A small helical protein offers a binder two kinds of surface at once. One is greasy and aromatic: tyrosines, a phenylalanine, an isoleucine and a few tiny residues that leave shallow gaps. The other is basic, with arginine and lysine side chains around the edge. A good binder has to bury oily side chains against the first and still put the right polar or charged group opposite the second. Grease in the wrong shape leaves holes, and charge in the wrong place costs water that it never gets back.

The target is an ORF6C domain-containing protein from Bacillales, and the binder is a nanobody, a single antibody domain that makes contact through three loops, CDR1, CDR2 and CDR3. Structures and outcomes alike are computed, with each verdict on binding resting on a modelled interface, not on a measurement.

Target sequence: MGVEQETLHLGEQRRIQKAIAGKVYELESNPAVHPELFKKLYREIKSRFEVSTYKEVKREDLQEVIRYIEGWAPRKVS

Starting nanobody: QVQLVESGGGVVQAGGSLRLSCAASGSTFLILVMAWYRQAPGNVRRLVAAIFLGARSINYEDSVRGRFTISRDNAENTVSLQMNSLKPEDTAIYYCNVELLRPDDFSLAHSWGQGTQVTVSS

Backbone model:
Amino acid sequence: MGVEQETLHLGEQRRIQKAIAGKVYELESNPAVHPELFKKLYREIKSRFEVSTYKEVKREDLQEVIRYIEGWAPRKVS
Amino acid sequence: QVQLVESGGGVVQAGGSLRLSCAASGSTFLILVMAWYRQAPGNVRRLVAAIFLGARSINYEDSVRGRFTISRDNAENTVSLQMNSLKPEDTAIYYCNVELLRPDDFSLAHSWGQGTQVTVSS
């Protein structure tokens, strides 16, 4: 039975998880700063795509979310 | 909650080989790093080898490079350490360690195995 959901199925959620993890490790090799980078990136994803959790991202937006993650860099907070 | 099951430790003669295995089970958390540490009597716990998600990087302690090989099976969430050309100084308790990403909020978790003894006799 295919899933006819507007939101992501488990494999698509896993893709976002892997993209986030890959980006954080790309930006920083020091594990002490990883928790803050994960939190910041996830918060910015939720804001950019207007969702409460990444699991609410629509399937049609998956590629845009992946591209956003791949191009992401932390901004200096002022 | 993630459960780690270690196996493969024991007693072996110098020059021999052992294969350690550690399987992570319990939840569908993304496992970012799987690693082996060791602790000899009177010493601190030290990294032996680590393998990152998708094998993007593999790190070895200098003293084991060329003798030990770390690998992971992402489908079964299992990490192995093939230990060849064992020396008495490799005698230690070997601990499995994993770094996990919680899928709901992207917080990190770490889990340790209980350790398995490796004893290399001369």

Residues are numbered sequentially along each chain. In the starting model, L30, L32 and V33 from CDR1 and F52 from CDR2 lie along the target's R14, Q17, K18, Y25 and F38. CDR3 does much of the rest: F106 sits among Q17, I20, F38, Y42 and Y54, L108 covers H34, P35 and F38, and D104 pairs with K55. Each mutant below is compared with the reference, meaning the best design so far.

The first mutant carries L32R. In the reference, the binder's L32 sits in CDR1 and packs against the target's Y25 and F38. When L32R is introduced, the modelled complex with the target is much weaker, so the reference stays. R32 still lies against Y25 but loses F38, the pose shifts, and the neighbouring T28 gives up its backbone hydrogen bond to R14. A likely reason is that a charged side chain is a poor replacement for an oily one between two aromatic rings.

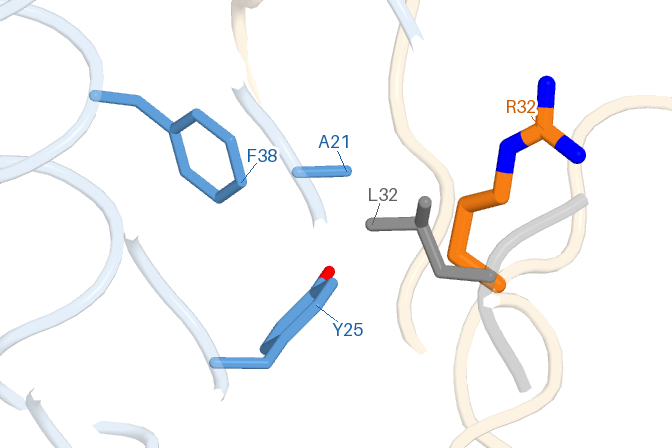
L32R in close-up, with the old side chain gray, the new one orange and the target's A21, Y25 and F38 blue. Only one of the repeated predictions is pictured each time, with dashes for its possible hydrogen bonds; only those that persist from model to model count as bonds in the text.

Next comes L108Y, in CDR3. L108 rests on the target's H34, P35 and F38. The L108Y substitution is predicted to reduce affinity for the target by a large margin, and the reference is unchanged. The model no longer settles on a pose it can trust, so there are no new contacts to read. Size is the plausible culprit: tyrosine is much bulkier than leucine and may not fit in the same space.

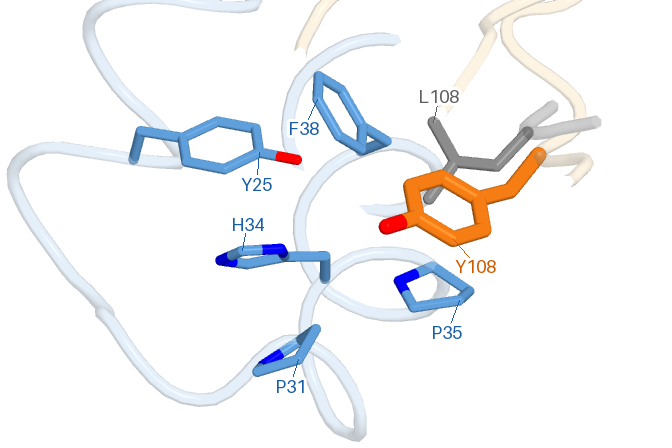
L108Y in close-up, with the target's Y25, P31, H34, P35 and F38.

This mutant has two swaps in CDR3, D104R and F106K. D104 forms a salt bridge with the target's K55, while F106 packs into the cluster of Q17, I20, F38, Y42 and Y54. Swapping in D104R and F106K together will, by the model's estimate, leave the binder a far weaker binder of the target. The reference holds its place. Neither new residue has a reliable placement. One swap sets positive charge against K55 and the other puts a charge among oily and aromatic groups, so both look unfavorable, though the pair can't say how much each one costs.

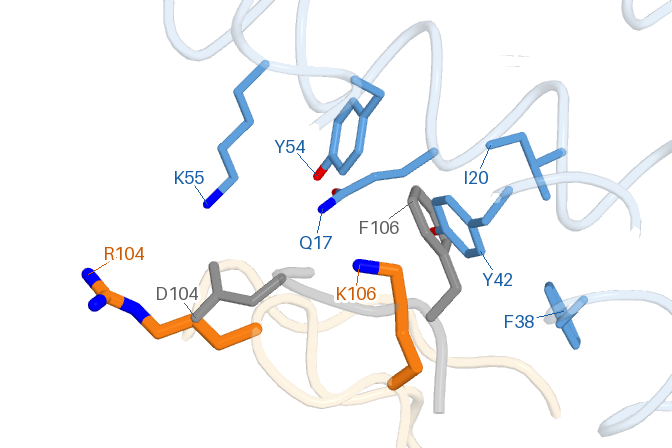
F106K and D104R in close-up, with the target's Q17, I20, F38, Y42, Y54 and K55.

Another pair follows, L30N in CDR1 and F106Y in CDR3. L30 packs along R14, Q17 and K18, and F106 has the aromatic cluster just described. Should L30N and F106Y be made, recognition of the target is expected to deteriorate sharply, and the reference carries on. Again the modelled pose is too uncertain to give contacts. Asparagine gives up leucine's oily surface and tyrosine adds a polar hydroxyl, so either could be responsible.

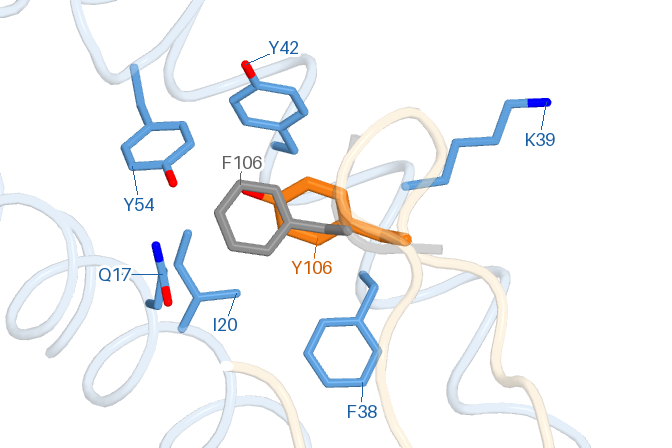
F106Y laid onto the earlier design's pose, with the target's Q17, I20, F38, K39, Y42 and Y54.

The next mutant joins E99W and F106M, both in CDR3. E99 makes a hydrogen bond to the target's Y25, and F106 fills its usual spot. When you put E99W and F106M into the binder, predicted affinity for the target falls steeply. The reference is kept. No dependable pose emerges here either. Tryptophan can't carry glutamate's charge and methionine lacks an aromatic ring, but with both changed at once the loss can't be assigned to one of them.

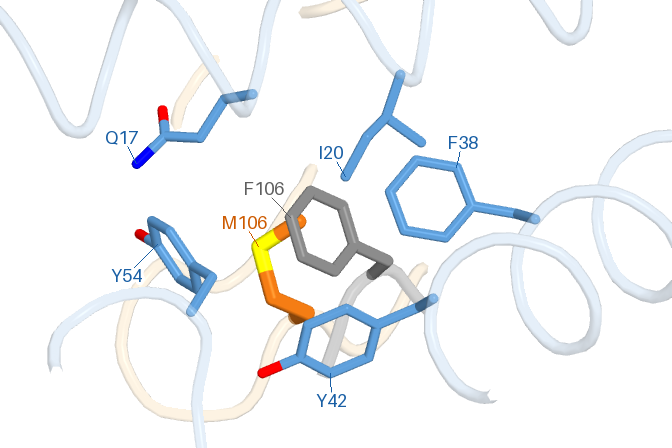
F106M in close-up, with the target's Q17, I20, F38, Y42 and Y54.

Now L30A in CDR1 is combined with F52S in CDR2. L30 covers R14, Q17 and K18, and F52 packs on Y25. When L30A and F52S are introduced, the complex with the target is computed to be weaker, and the reference remains. A30 has no steady contact with the target, S52 still reaches Y25, and T28's backbone hydrogen bond to R14 disappears. Both swaps trim away oily surface, which probably leaves less to bury, though their shares can't be separated.

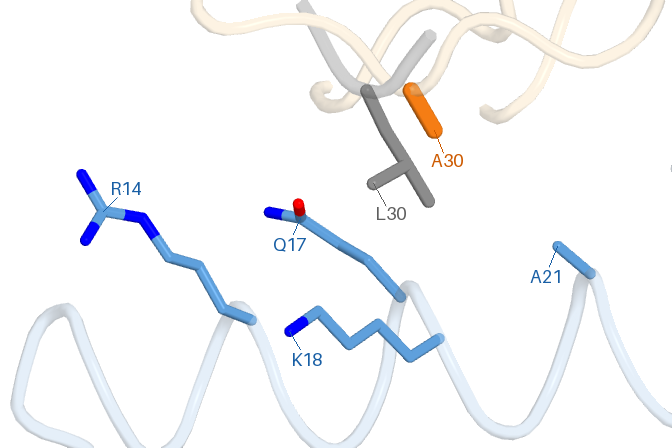
L30A in close-up, with the target's R14, Q17, K18 and A21.

P103V is a single swap in CDR3. P103 touches the target through its backbone, which hydrogen-bonds to Y54. The P103V substitution is predicted to be roughly neutral with respect to affinity for the target, so it isn't carried forward. V103 keeps the backbone bond to Y54 and adds packing on Q17. Elsewhere, F29's backbone takes over from T28's in bonding to R14, and F52 loses its contact with Y25. The gains and losses seem to balance, and a bond made by the backbone can survive a change of side chain.

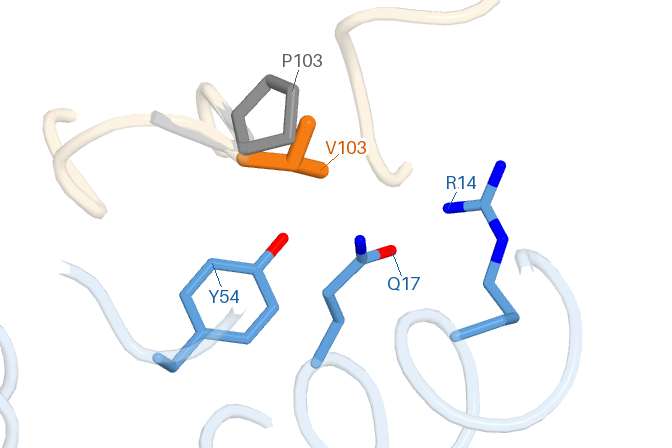
P103V in close-up, with the target's R14, Q17 and Y54.

In the D104Y mutant, the change is again at D104, the CDR3 residue that forms the salt bridge with K55. Swapping in D104Y will, on this prediction, leave the binder a weaker binder of the target. The reference stands. Y104 makes only a marginal contact with Y42, and the salt bridge is gone. Tyrosine has no negative charge to offer a lysine, which is the simplest reading of the loss.

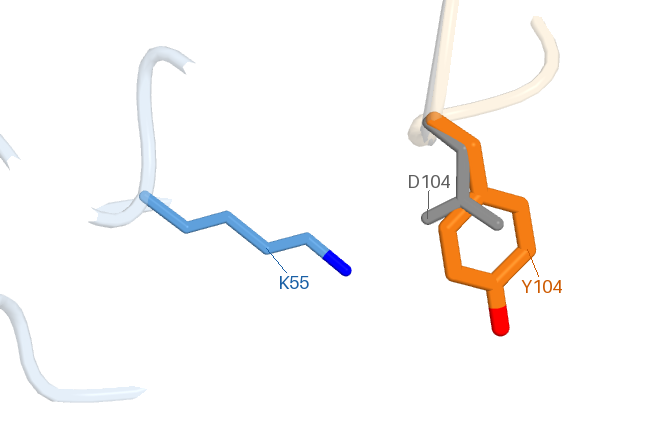
D104Y in close-up, with the target's K55.

One position along is D105R. D105 only grazes the target's Y42 in the reference. Should D105R be made, recognition of the target is predicted to deteriorate, and the reference is retained. R105 touches Y42 just as lightly as before. The visible change is next door, where P103 loses its backbone hydrogen bond to Y54 and packs on Q17 instead. That lost bond may explain the result, since the new side chain gains nothing of its own.

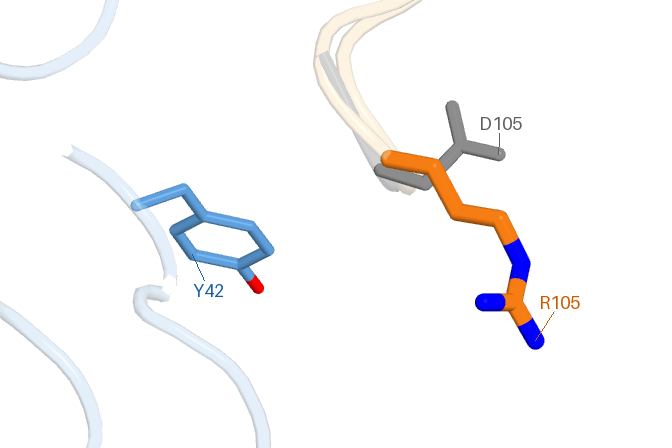
D105R in close-up, with the target's Y42.

The next mutant has two CDR3 swaps, F106L and L108R. F106 packs on Q17, I20, F38, Y42 and Y54, and L108 on H34, P35 and F38. When you put F106L and L108R into the binder, modelled affinity for the target falls, leaving the reference in place. L106 keeps only Y42 and Y54. R108 still lies on H34, P35 and F38, and L101 picks up Q17. Leucine's smaller, non-aromatic side chain probably fills less of the cluster, but the arginine may contribute to the loss as well.

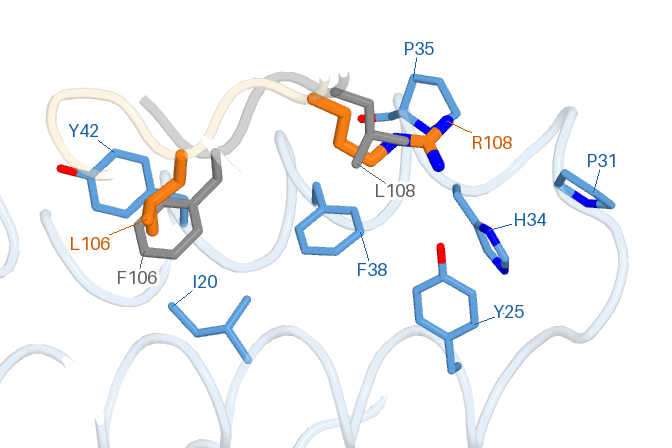
F106L and L108R in close-up, with the target's I20, Y25, P31, H34, P35, F38 and Y42.

F106G changes that CDR3 position alone, so whatever happens belongs to it. The phenylalanine being replaced packs on Q17, I20, F38, Y42 and Y54. When F106G is introduced, the complex with the target is predicted to be far weaker, and the reference doesn't move. The model finds no pose worth trusting. Glycine has no side chain at all, so the most likely cause is an empty space where the ring used to be.

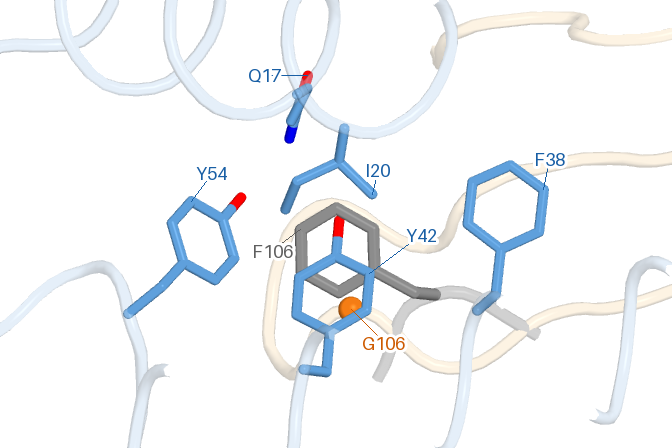
F106G in close-up, with the target's Q17, I20, F38, Y42 and Y54.

L30I is a subtle swap in CDR1, between two side chains of the same size and similar oiliness. L30 packs on R14, Q17 and K18. The L30I substitution is computed to reduce affinity for the target greatly, so the reference is untouched. I30 holds on to Q17 but loses R14 and K18, and T28's backbone bond to R14 goes too. Since oiliness barely changes, the different branching of isoleucine is the likelier reason.

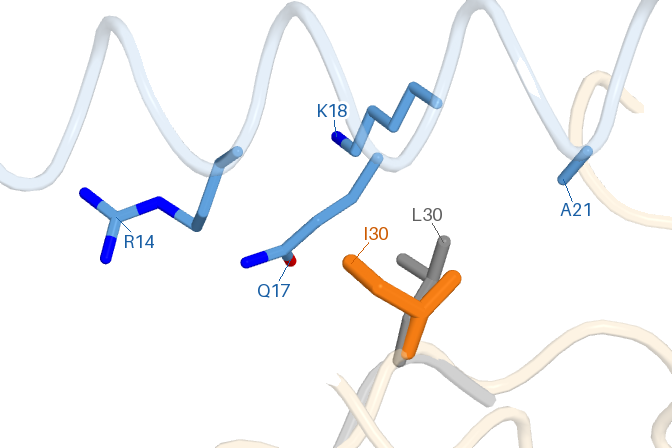
L30I in close-up, with the target's R14, Q17, K18 and A21.

G54D is in CDR2, where G54 has no steady contact with the target. Swapping in G54D will, according to the prediction, leave the binder a stronger binder of the target. This mutant becomes the new reference, and D54 is carried forward. D54 makes no steady contact either, so the contacts don't explain the gain. A negative charge may feel a longer-range pull from the target's basic residues, but that is only a possibility.

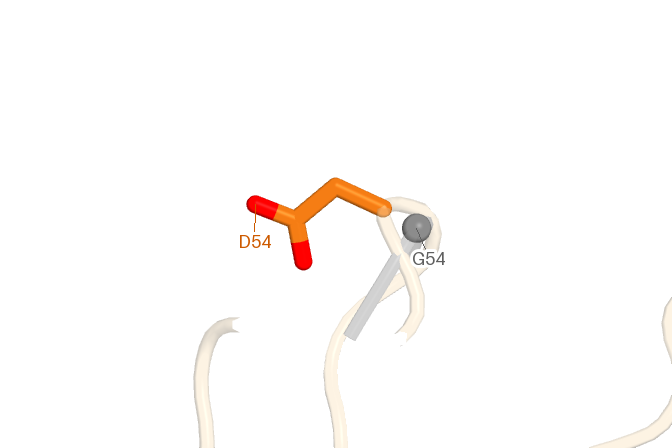
G54D in close-up, with no target residue near enough to be drawn.

Built on that new reference, the next mutant pairs L32R in CDR1 with F52T in CDR2. L32 packs on Y25 and F38, and F52 on Y25. Should L32R and F52T be made, recognition of the target is expected to deteriorate badly. The reference, with D54, stays. R32 keeps only Y25, T52 has no steady contact, the pose shifts, and L30 lets go of R14 and K18. Replacing two oily side chains with a charged one and a small polar one plausibly strips grease from the area around Y25.

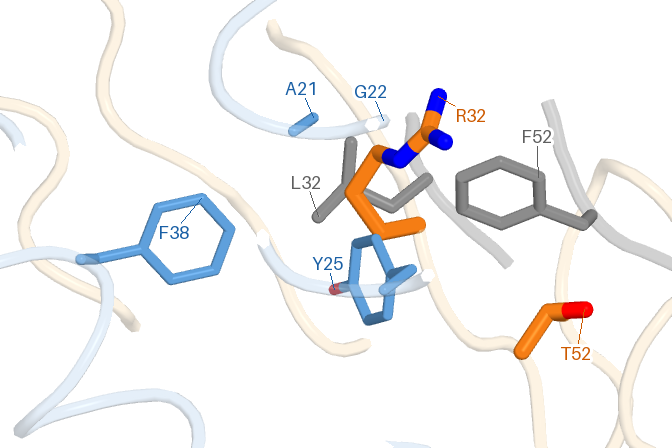
L32R and F52T in close-up, with the target's A21, G22, Y25 and F38.

A55S in CDR2 is joined by R102N in CDR3. Neither A55 nor R102 has a steady contact with the target. When you put A55S and R102N into the binder, predicted affinity for the target rises. The pair is kept alongside D54 in a new reference. S55 and N102 don't touch the target steadily either, but other residues gain contacts: L32 reaches A21, F52 reaches G22, and P103 packs on Q17. The benefit may come through these neighbours, and nothing here shows which swap brings it.

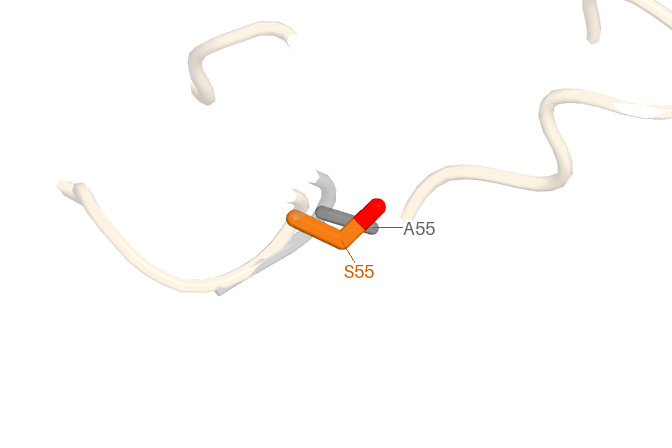
A55S in close-up, with no target residue near enough to be drawn.

L32R now appears alone on the updated reference, where L32 packs on A21 as well as Y25 and F38. When L32R is introduced, the complex with the target is again modelled as much weaker, and the reference is kept. R32 retains Y25 only. The pose shifts, T28 loses its backbone bond to R14, and L30 loses R14 and Q17. As before, charge seems a poor substitute for grease at this spot.

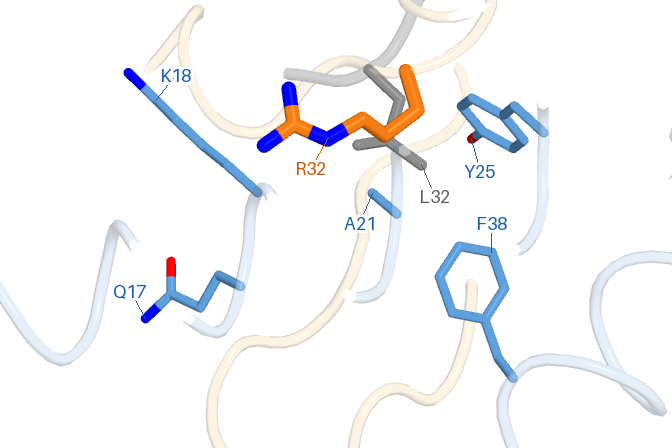
L32R in close-up on the updated reference, with the target's Q17, K18, A21, Y25 and F38.

The best design overall is therefore the starting nanobody with G54D, A55S and R102N, predicted to bind far better than the design it came from.

Final nanobody: QVQLVESGGGVVQAGGSLRLSCAASGSTFLILVMAWYRQAPGNVRRLVAAIFLDSRSINYEDSVRGRFTISRDNAENTVSLQMNSLKPEDTAIYYCNVELLNPDDFSLAHSWGQGTQVTVSS

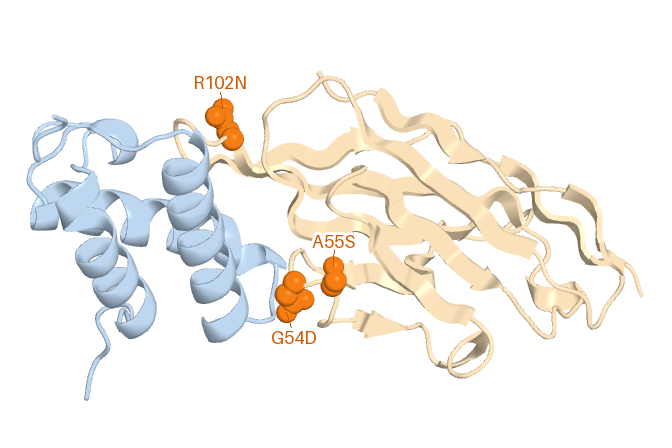
The whole final complex, with the target pale blue, the binder pale orange and the side chains that differ from the start shown as orange spheres.

What do the predictions favor against this target? In CDR3, they favor a large aromatic side chain at 106, facing Q17, I20, F38, Y42 and Y54. Glycine there is clearly costly by itself; lysine, tyrosine, methionine and leucine were all tried alongside other swaps, so their own costs stay uncertain. At 108, leucine suits H34, P35 and F38, and tyrosine does badly. Position 104 wants a negative charge for K55, and 105 is better without arginine.

In CDR1, position 32 wants an oily side chain against A21, Y25 and F38, and arginine fails there on both backgrounds. Position 30 wants leucine in particular, as even isoleucine loses much of the predicted binding. F52 and E99 look useful for their contacts with Y25, but neither was ever changed alone. Position 103 is more forgiving, since valine does about as well as proline.

The improvements come from residues that never steadily touch the target: aspartate at 54, then serine at 55 with asparagine at 102. So the predictions favor leaving the oily core and the K55 salt bridge alone, avoiding charge or lost bulk at the buried positions, and looking for gains in the loop residues around them.